# Nanobody variants against 3-oxoadipate enol-lactonase 2

The target is 3-oxoadipate enol-lactonase 2, an enzyme from Alphaproteobacteria. The nanobody meets it at a mostly helical site that mixes charged and nonpolar side chains.

Target sequence: MKHSTSDGTVYQRNGFGPTVVLIHGLGMNRAMWQWQLPSLTKDFDVLTYDLWGHGESSNPPSRPSLRLFSNQLIGLLNEANVTTTGVVGFSIGGMIARRFTYDHPSRLSALAILNSAHDRTQKETEAVQTRADQSRESGPNAMVDAALERWFTHPFRLNNPKTIALVRGWLEANDPMVYPKIYQVFVEGNAELVEMIQSIECPTLVMTSQNDHGNTPEMTHRMADAIPGARSVILPKLMHMALAEDPDQINGHLLAFLRNALKI

Starting nanobody: QVQLQESGGGLVQPGGSLRLSCAASGFTDSGVLLSWVRQAPGEGREWVSSITGSPGESFYAKSVKGRFTIARDNVKNTLYLLMDSLKSDDTAVYYCAKLSLTSSRSFESWGQGTQVTVSS

In silico complex, binder last:
């Protein structure tokens, strides 16, 4: 069930059928996908893993970049004997998924990009750079309350204190010497991806939440328009962590997409 | 404010080669993404290639990979596109663009472009 690669990636494998790998967001770990696993493992061989510098995986072996995290993923797939896979990426994981698609198009059978930025405006880039600077200057813990307010609706935060505490725990566990360097990838990686996504040829789903202010419906529509044959989905009334807040909606869209794209 | 000036286009036969250049006033360092984009008559914009700063990492559209090479000379503040094995489908106006990787995204600047025509 839990495995480690020779390069220090910790991963889990559950279910049977076509393989799908799930890439978590910045500051999180593979447990972020717990609300998706019961649904996906009925039809798929699901891999979840910790990005370098997160969870139980080793720190990045060199300066973090989208290339580095793409290399982490290909190394994982090779050690797990996975020839082709669907890839689902959330937030920075969606950036890594796009970069991986460029680096290894023959290893990818389907792409789903969740709550992930595309083609930020100058103002949006400044906002993200400010948060990256804050993580470096004041540490990641100074940012946790603001992140939770951006990520979950107020009713959910009030009524689900155990889930909020769980996510807070993940955010507070980040290494202050490593996390800001990875945050900088989240800032800088956006620009390198803007044009390269035109080369994506596999079935693609782009999904975000109506009220995800960093990963807007407009970005999702533009991303889908730039990727040949891609579809876009906007989840009404939800924020960044819709996958935890209302998993049934996200899971329905993911299942329908993955079943169709992986022909099951 | 940043001016990009493309040159090196021309008429060439299929299988031929060209080298495009892009000079930029205020072109300063390795902290940017530099790109070539092309537009054929009646077509939308098509990304061709990009290169990052130091160390330079190059990216290519599938349609040109293996035939085109992007290169950057930081001393001369010049971006190049070396085009080999040209096909009629490569006929387009080619533009260069610049983006900052570490600050507010600057809007891309388009010069007048340089025309590449591949015909027998």
């Amino acid at each position: 069930m839990k495995h480690s690669t020779s390069d220090g990636t910790v991963y889990q494998r559950n279910g049977f059928g076509p393989t799908v790998v799930l890439i978590h967001g910045l500051g999180m770990n593979r447990a972020m996908w717990q609300w998706q696993l019961p649904s996906l493992t009925k039809d798929f061989d699901v891999l979840t893993y910790d990005l370098w510098g997160h969870g139980e995986s080793s720190n990045p072996p060199s300066r973090p970049s989208l290339r580095l995290f793409s290399n982490q993923l290909i190394g994982l797939l090779n050690e797990a004997n996975v020839t082709t896979t669907g890839v689902v990426g959330f937030s920075i994981g969606g950036m890594i998924a796009r970069r991986f698609t460029y680096d290894h198009p023959s290893r990818l059978s389907a792409l789903a990009i969740l709550n992930s930025a595309h083609d930020r405006t100058q103002k949006e880039t400044e906002a993200v750079q400010t948060r990256a600077d804050q993580s470096r200057e004041s540490g990641p813990n100074a940012m946790v309350d603001a992140a939770l307010e951006r990520w979950f609706t107020h009713p959910f935060r009030l009524n689900n204190p155990k889930t909020i505490a769980l996510v807070r725990g993940w955010l507070e566990a980040n290494d202050p010497m490593v996390y800001p360097k990875i945050y900088q990838v989240f800032v800088e990686g956006n620009a390198e991806l803007v044009e390269m996504i035109q080369s994506i040829e596999c079935p693609t789903l782009v999904m975000t939440s109506q009220n995800d202010h960093g990963n807007t419906p407009e970005m999702t529509h533009r991303m889908a328009d730039a990727i040949p044959g891609a579809r876009s989905v906007i989840l009404p009334k939800l924020m960044h962590m819709a996958l935890a807040e209302d998993p049934d909606q996200i899971n329905g869209h993911l299942l329908a997409f993955l079943r169709n794209a992986l022909k099951i | 404010q940043v001016q990009l000036q493309e040159s090196g286009g021309g008429l060439v036969q299929p299988g031929g080669s060209l080298r495009l250049s892009c000079a930029a006033s205020g072109f300063t360092d390795s902290g940017v993404l530099l790109s070539w984009v092309r537009q054929a008559p009646g077509e939308g914009r098509e990304w061709v290639s990009s290169i990052t700063g130091s160390p330079g990492e190059s990216f290519y559209a599938k349609s040109v990979k293996g035939r085109f090479t992007i290169a950057r000379d930081n001393v001369k503040n010049t971006l190049y596109l070396l085009m080999d094995s040209l096909k009629s489908d490569d006929t387009a106006v080619y533009y260069c663009a610049k983006l900052s990787l570490t600050s507010s995204r600057s809007f891309e600047s388009w010069g007048q472009g340089t025309q590449v025509t591949v015909s027998s």

All structures and binding effects here come from a model, with nothing measured in the lab. Residues are numbered sequentially along each chain, not by an antibody scheme.

At the start, the binder's CDR2 residue E57 forms salt bridges with target R67 and R99, while nearby F59 lies against target R99, Y102, E192 and M196. In the binder's framework, W47 rests on target E195 and M196, the Y60 backbone hydrogen-bonds to target Y102, and K62 pairs with target E201. Each variant is made from the current lead, the best design so far, and compared with it.

## CDR2 and the target's arginines

Q: What does E57D do in the binder's CDR2?

A: Predicted affinity is higher, and this variant becomes the current lead. Aspartate, one carbon shorter than glutamate, keeps both salt bridges to target R67 and R99. It also gives up packing against R67 and sits near the like charge of target E192, so the contacts alone do not explain the gain.

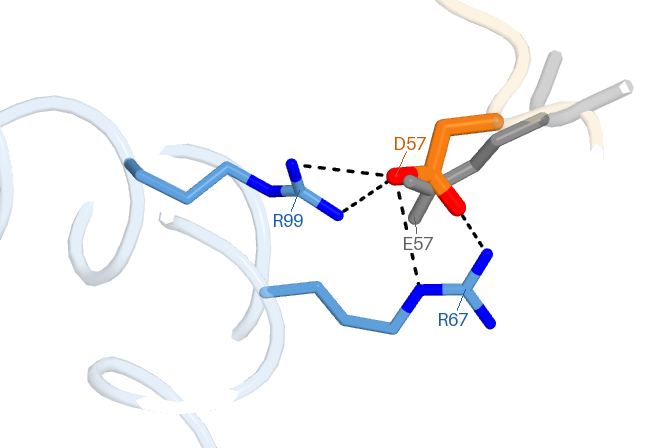
E57D beside target R67 and R99, with the old side chain gray, the new one orange and target residues blue. Each close-up shows one of several predicted models, with close polar atoms joined by dashes; some don't hold up in repeat predictions, and the text doesn't count them.

Q: How does S54W, in the same loop, fare?

A: It gives much higher predicted affinity and is carried forward. Serine only grazes target R63, whereas tryptophan spreads across the target loop of R63, P64 and S65. Binder P55 and D57 also settle against target R67. The broad ring probably covers surface that serine cannot reach and steadies its neighbours.

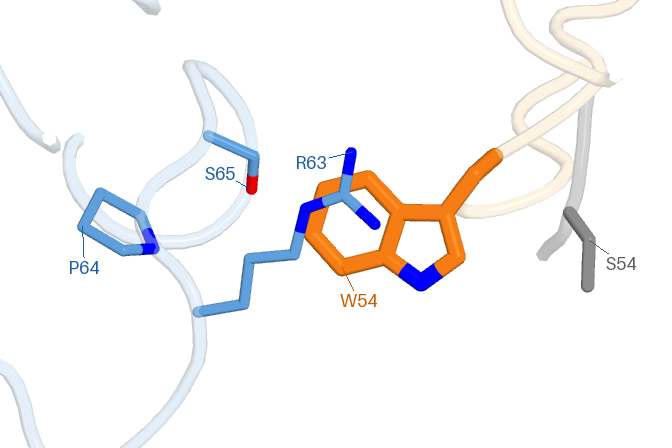
S54W with target R63, P64 and S65.

Q: What happens with D57N?

A: Predicted affinity is much lower, so D57 stays. The aspartate lies against target R67 and R99 and pairs with both charges, but the asparagine variant cannot be placed reliably on the target. Since the two side chains are nearly the same size, the missing charge is the likely cause.

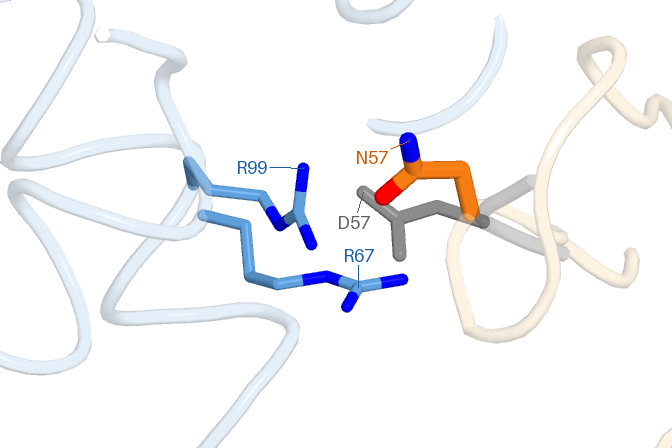
D57N laid onto the earlier design's pose, with target R67 and R99.

Q: And G56A, one position earlier?

A: The swap lowers predicted affinity sharply and is dropped. Glycine just brushes target R67, and alanine makes no lasting contact. Elsewhere, binder L33, W54 and P55 lose their packing on target E192, S65 and R67, respectively. Glycine may permit a backbone turn that positions the loop and that alanine resists.

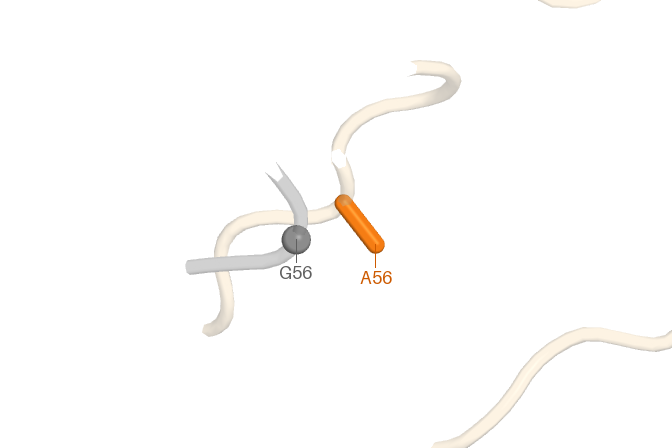
G56A, with no target residue near enough to be drawn.

Q: What comes of combining W54R, D57N and S58E?

A: Predicted affinity falls far below that of the current lead, which stands. Binder R54 pairs with target E188 instead of covering the R63 loop. Binder N57 hydrogen-bonds to target R99 and E192 in place of the old salt bridges, and position 58 still only skims target Y102. Binder L33 and P55 lose packing too. The new polar contacts apparently fail to replace the old ones, though the blame cannot be divided among the swaps.

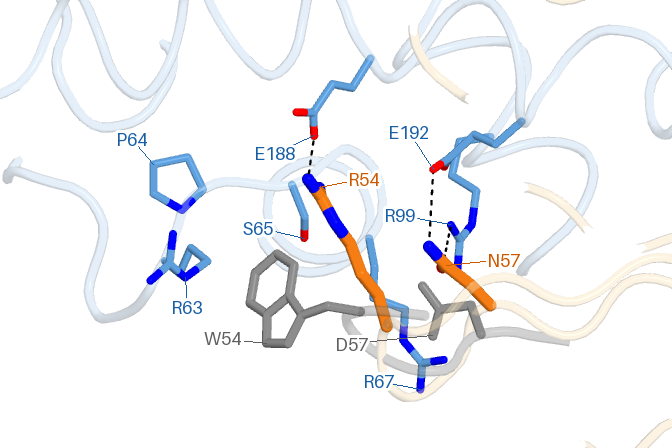
D57N and W54R with target R63, P64, S65, R67, R99, E188 and E192.

## CDR1 and the neighbouring loops

Q: What is the effect of L33R in CDR1?

A: Much lower predicted affinity follows, and leucine is retained. Leucine nestles against target A191 and E192, while arginine hydrogen-bonds to the A191 backbone. Binder S104 gains contact with target V194, but binder D57 and L101 lose packing on target R67 and E188. Despite the acid nearby, this spot seems to suit a compact nonpolar side chain.

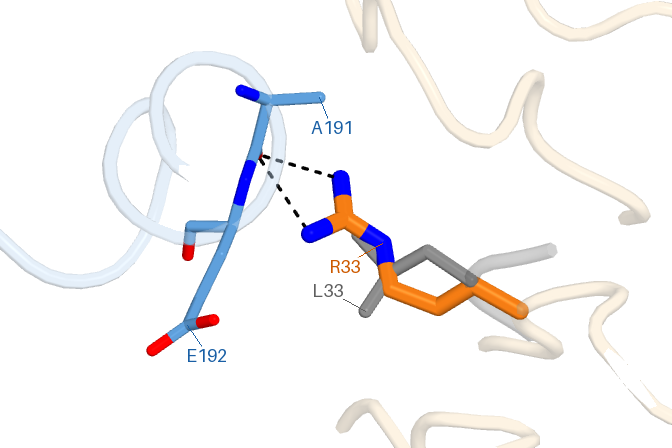
L33R with target A191 and E192.

Q: Back in CDR2, how does W54A compare?

A: Its predicted affinity is far lower, leaving the current lead unchanged. Alanine has no stable contact where tryptophan covers target R63, P64 and S65. This supports the idea that the ring itself contributes.

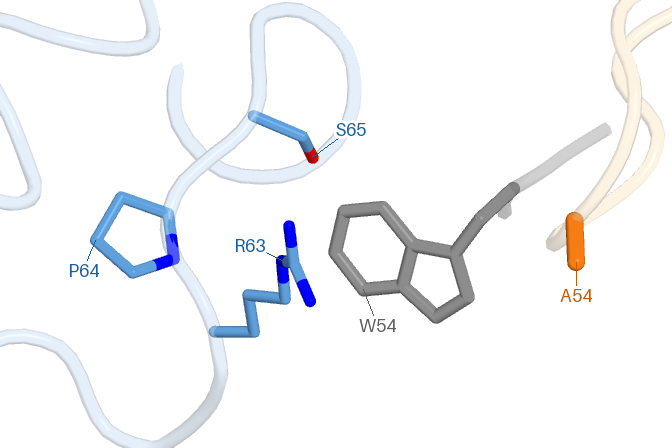
W54A with target R63, P64 and S65.

Q: What about S30D, W54Y and S104G, one swap in each CDR?

A: Together they give higher predicted affinity, and all three enter the current lead. Binder D30 forms a salt bridge with target R63, where serine had no steady partner. Binder Y54 covers less of the loop than tryptophan but lies against R63 and hydrogen-bonds to its backbone. Binder position 104, previously free, now lightly touches target Q122 and T125. The polar contacts with R63 are a plausible source of the gain, but no swap is tested alone.

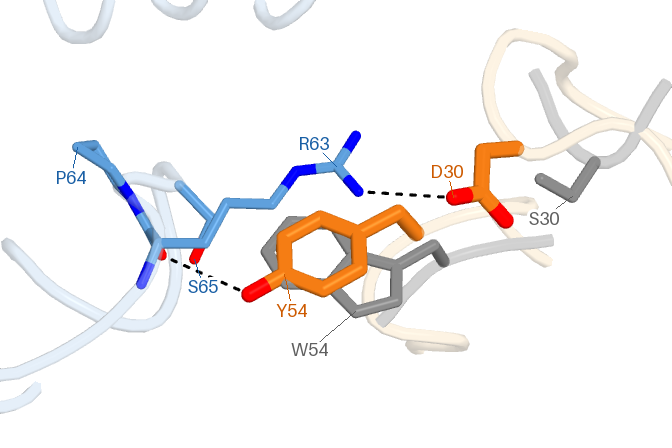
W54Y and S30D with target R63, P64 and S65.

## CDR2 and CDR3 along the helices

Q: In this setting, what does D57E do?

A: Predicted affinity is much lower, so aspartate remains. Glutamate still bridges to target R67 and R99 but no longer packs against R99, and binder L33 and T52 come away from target E192. With charge unchanged, the extra length probably disturbs how the surrounding residues sit.

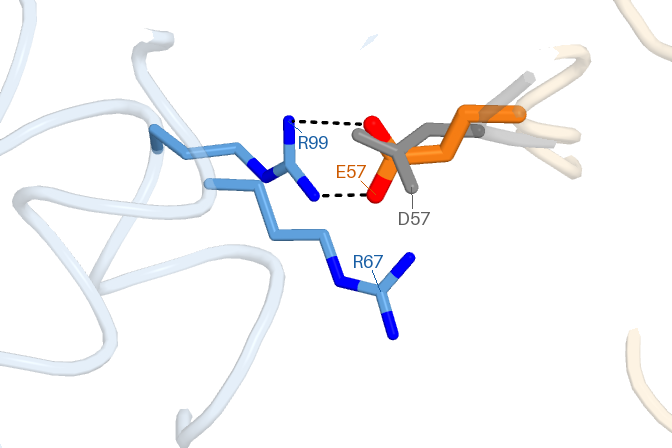
D57E with target R67 and R99.

Q: How does a variant with Y54S, P55D and T102D fare?

A: It is set aside, with far lower predicted affinity. Binder positions 54 and 55 let go of target R63, S65 and R67. In CDR3, T102 rests on target Q129 and E188, whereas D102 merely grazes target N71. The whole binder shifts, and its L33 and T52 lose their packing. Removing the ring may contribute, as W54A suggests, but the three effects are entangled.

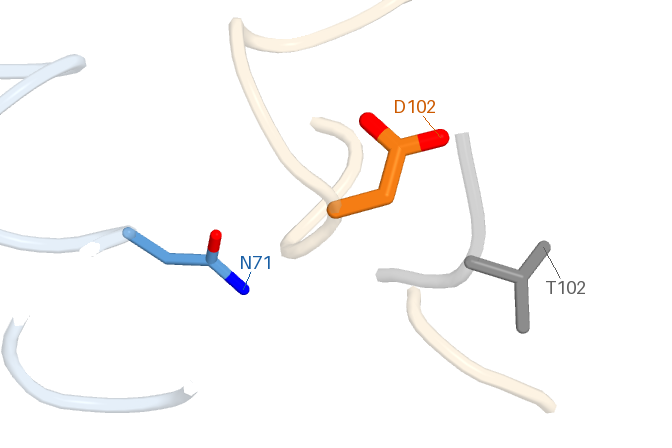
T102D with target N71, the old binder laid onto the new pose.

Q: What do F59I, T102S and S103M do together?

A: They lower predicted affinity, and none is kept. Binder F59 lies against target R99, Y102 and E192, while isoleucine reaches target Y102 and M196. Binder S102 keeps target Q129 but loses E188, and position 103 stays at the fringe. A new salt bridge joins binder R105 to target D119, while binder P55 loses its packing on target R67. The smaller side chains at 59 and 102 may fill the interface less well, though neither is isolated here.

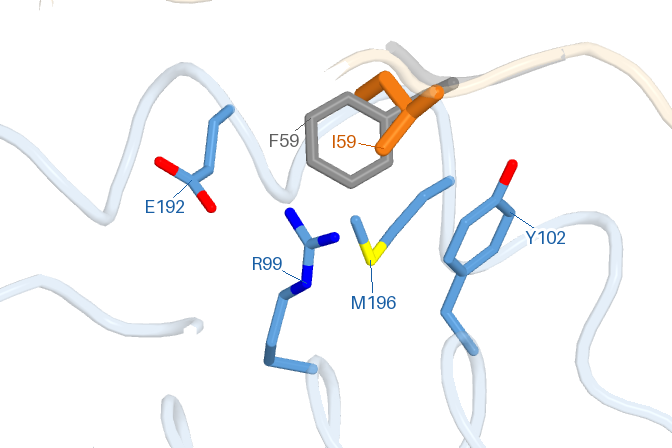
F59I with target R99, Y102, E192 and M196.

Q: And the combination of D57N, G104S and R105Y?

A: Predicted affinity drops steeply, and the current lead holds. No dependable binding arrangement emerges for this variant. Before the swaps, binder G104 and R105 only skim the target near Q122, while D57 pairs with target R67 and R99. D57N has a similar effect alone, so it could account for this result.

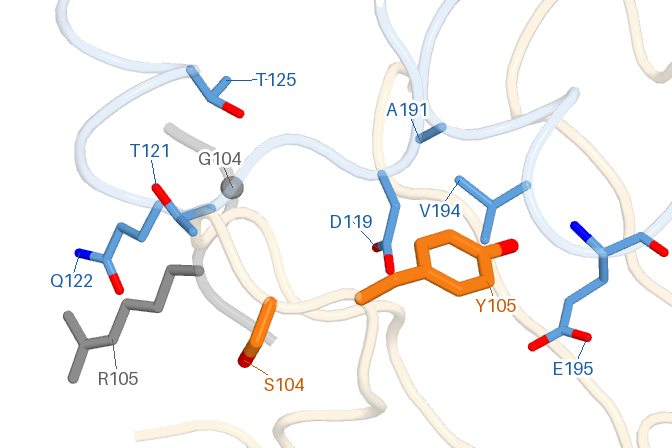
R105Y and G104S laid onto the earlier design's pose, with target residues including D119, Q122, T125 and V194.

## The ring side chains of CDR2

Q: What does P55D do by itself?

A: Predicted affinity is lower, so proline stays. Proline fits against target S65 and R67, but aspartate hardly reaches R67 and forms no salt bridge. Binder D30 loses its pairing with target R63, binder L33 leaves target A191 and E192, and binder D57 ends up near the like charge of E192. Proline's rigidity may help hold the loop in shape.

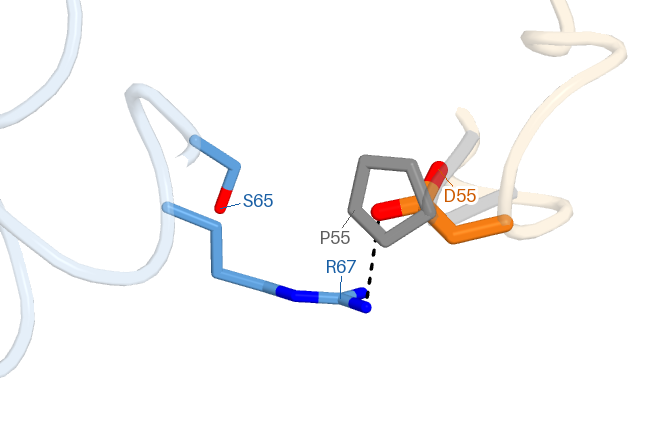
P55D with target S65 and R67.

Q: How does Y54L compare?

A: The swap gives lower predicted affinity and is not adopted. Leucine makes only glancing contact with target R63 and lacks tyrosine's hydrogen bond. Binder T52 and P55 lose their packing, and binder D57 again approaches target E192. Nonpolar bulk alone seems a poor substitute for an aromatic ring here.

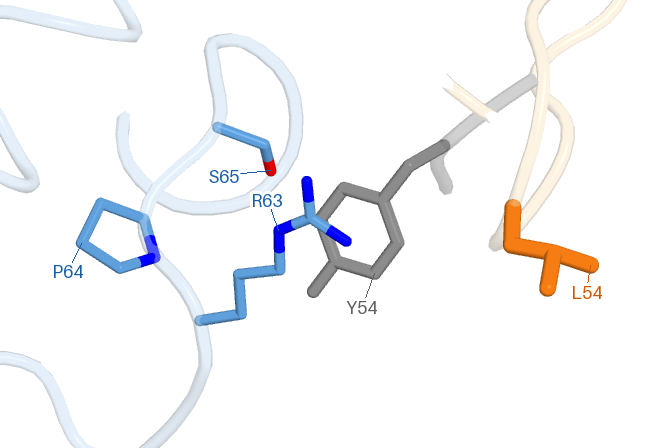
Y54L with target R63, P64 and S65.

Q: What happens with F59K?

A: Predicted affinity is far lower, and F59 is retained. Phenylalanine sits against target R99, Y102 and E192, whereas the lysine variant finds no trustworthy placement. Lysine probably suffers both from lacking a flat ring and from bringing positive charge near R99.

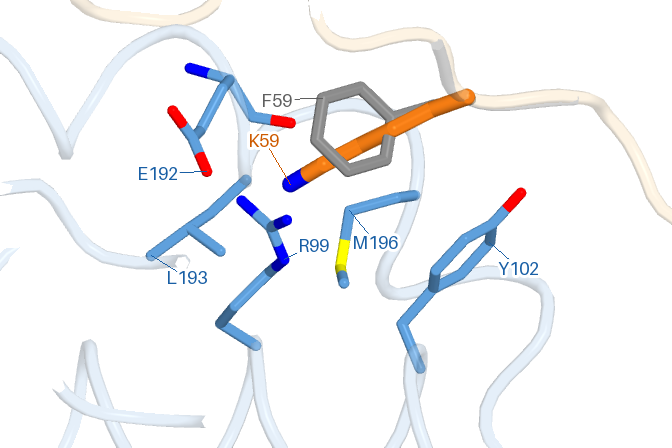
F59K laid onto the earlier design's pose, with target R99, Y102, E192, L193 and M196.

## The whole interface

The best design carries S30D, S54Y, E57D and S104G relative to the start, and its predicted affinity is much higher.

Final nanobody: QVQLQESGGGLVQPGGSLRLSCAASGFTDDGVLLSWVRQAPGEGREWVSSITGYPGDSFYAKSVKGRFTIARDNVKNTLYLLMDSLKSDDTAVYYCAKLSLTSGRSFESWGQGTQVTVSS

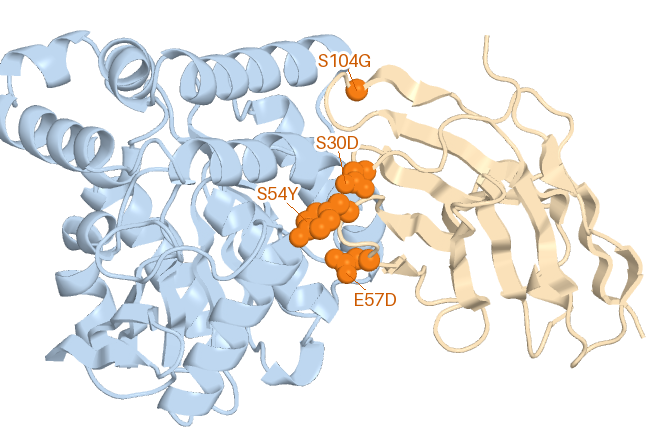
The final complex, with the target pale blue, the binder pale orange and side chains that differ from the start as orange spheres.

The predictions favor an interface centred on the binder's CDR2. Position 57 needs a short acid to pair with target R67 and R99, position 54 an aromatic ring against target R63, and position 59 does best with phenylalanine against target R99, Y102 and E192. Binder P55 and G56 appear to shape this loop.

Around it, the favored binder has leucine at 33 against target A191 and E192, and possibly benefits from an acid at 30 beside target R63. Its framework residues W47, Y60 and K62, and CDR3 residues L101 and T102, extend the contact surface, though none is varied alone.

The predictions argue against neutralizing or lengthening binder D57, removing the ring at 54, replacing P55 or G56, and placing a positive charge at 33 or 59.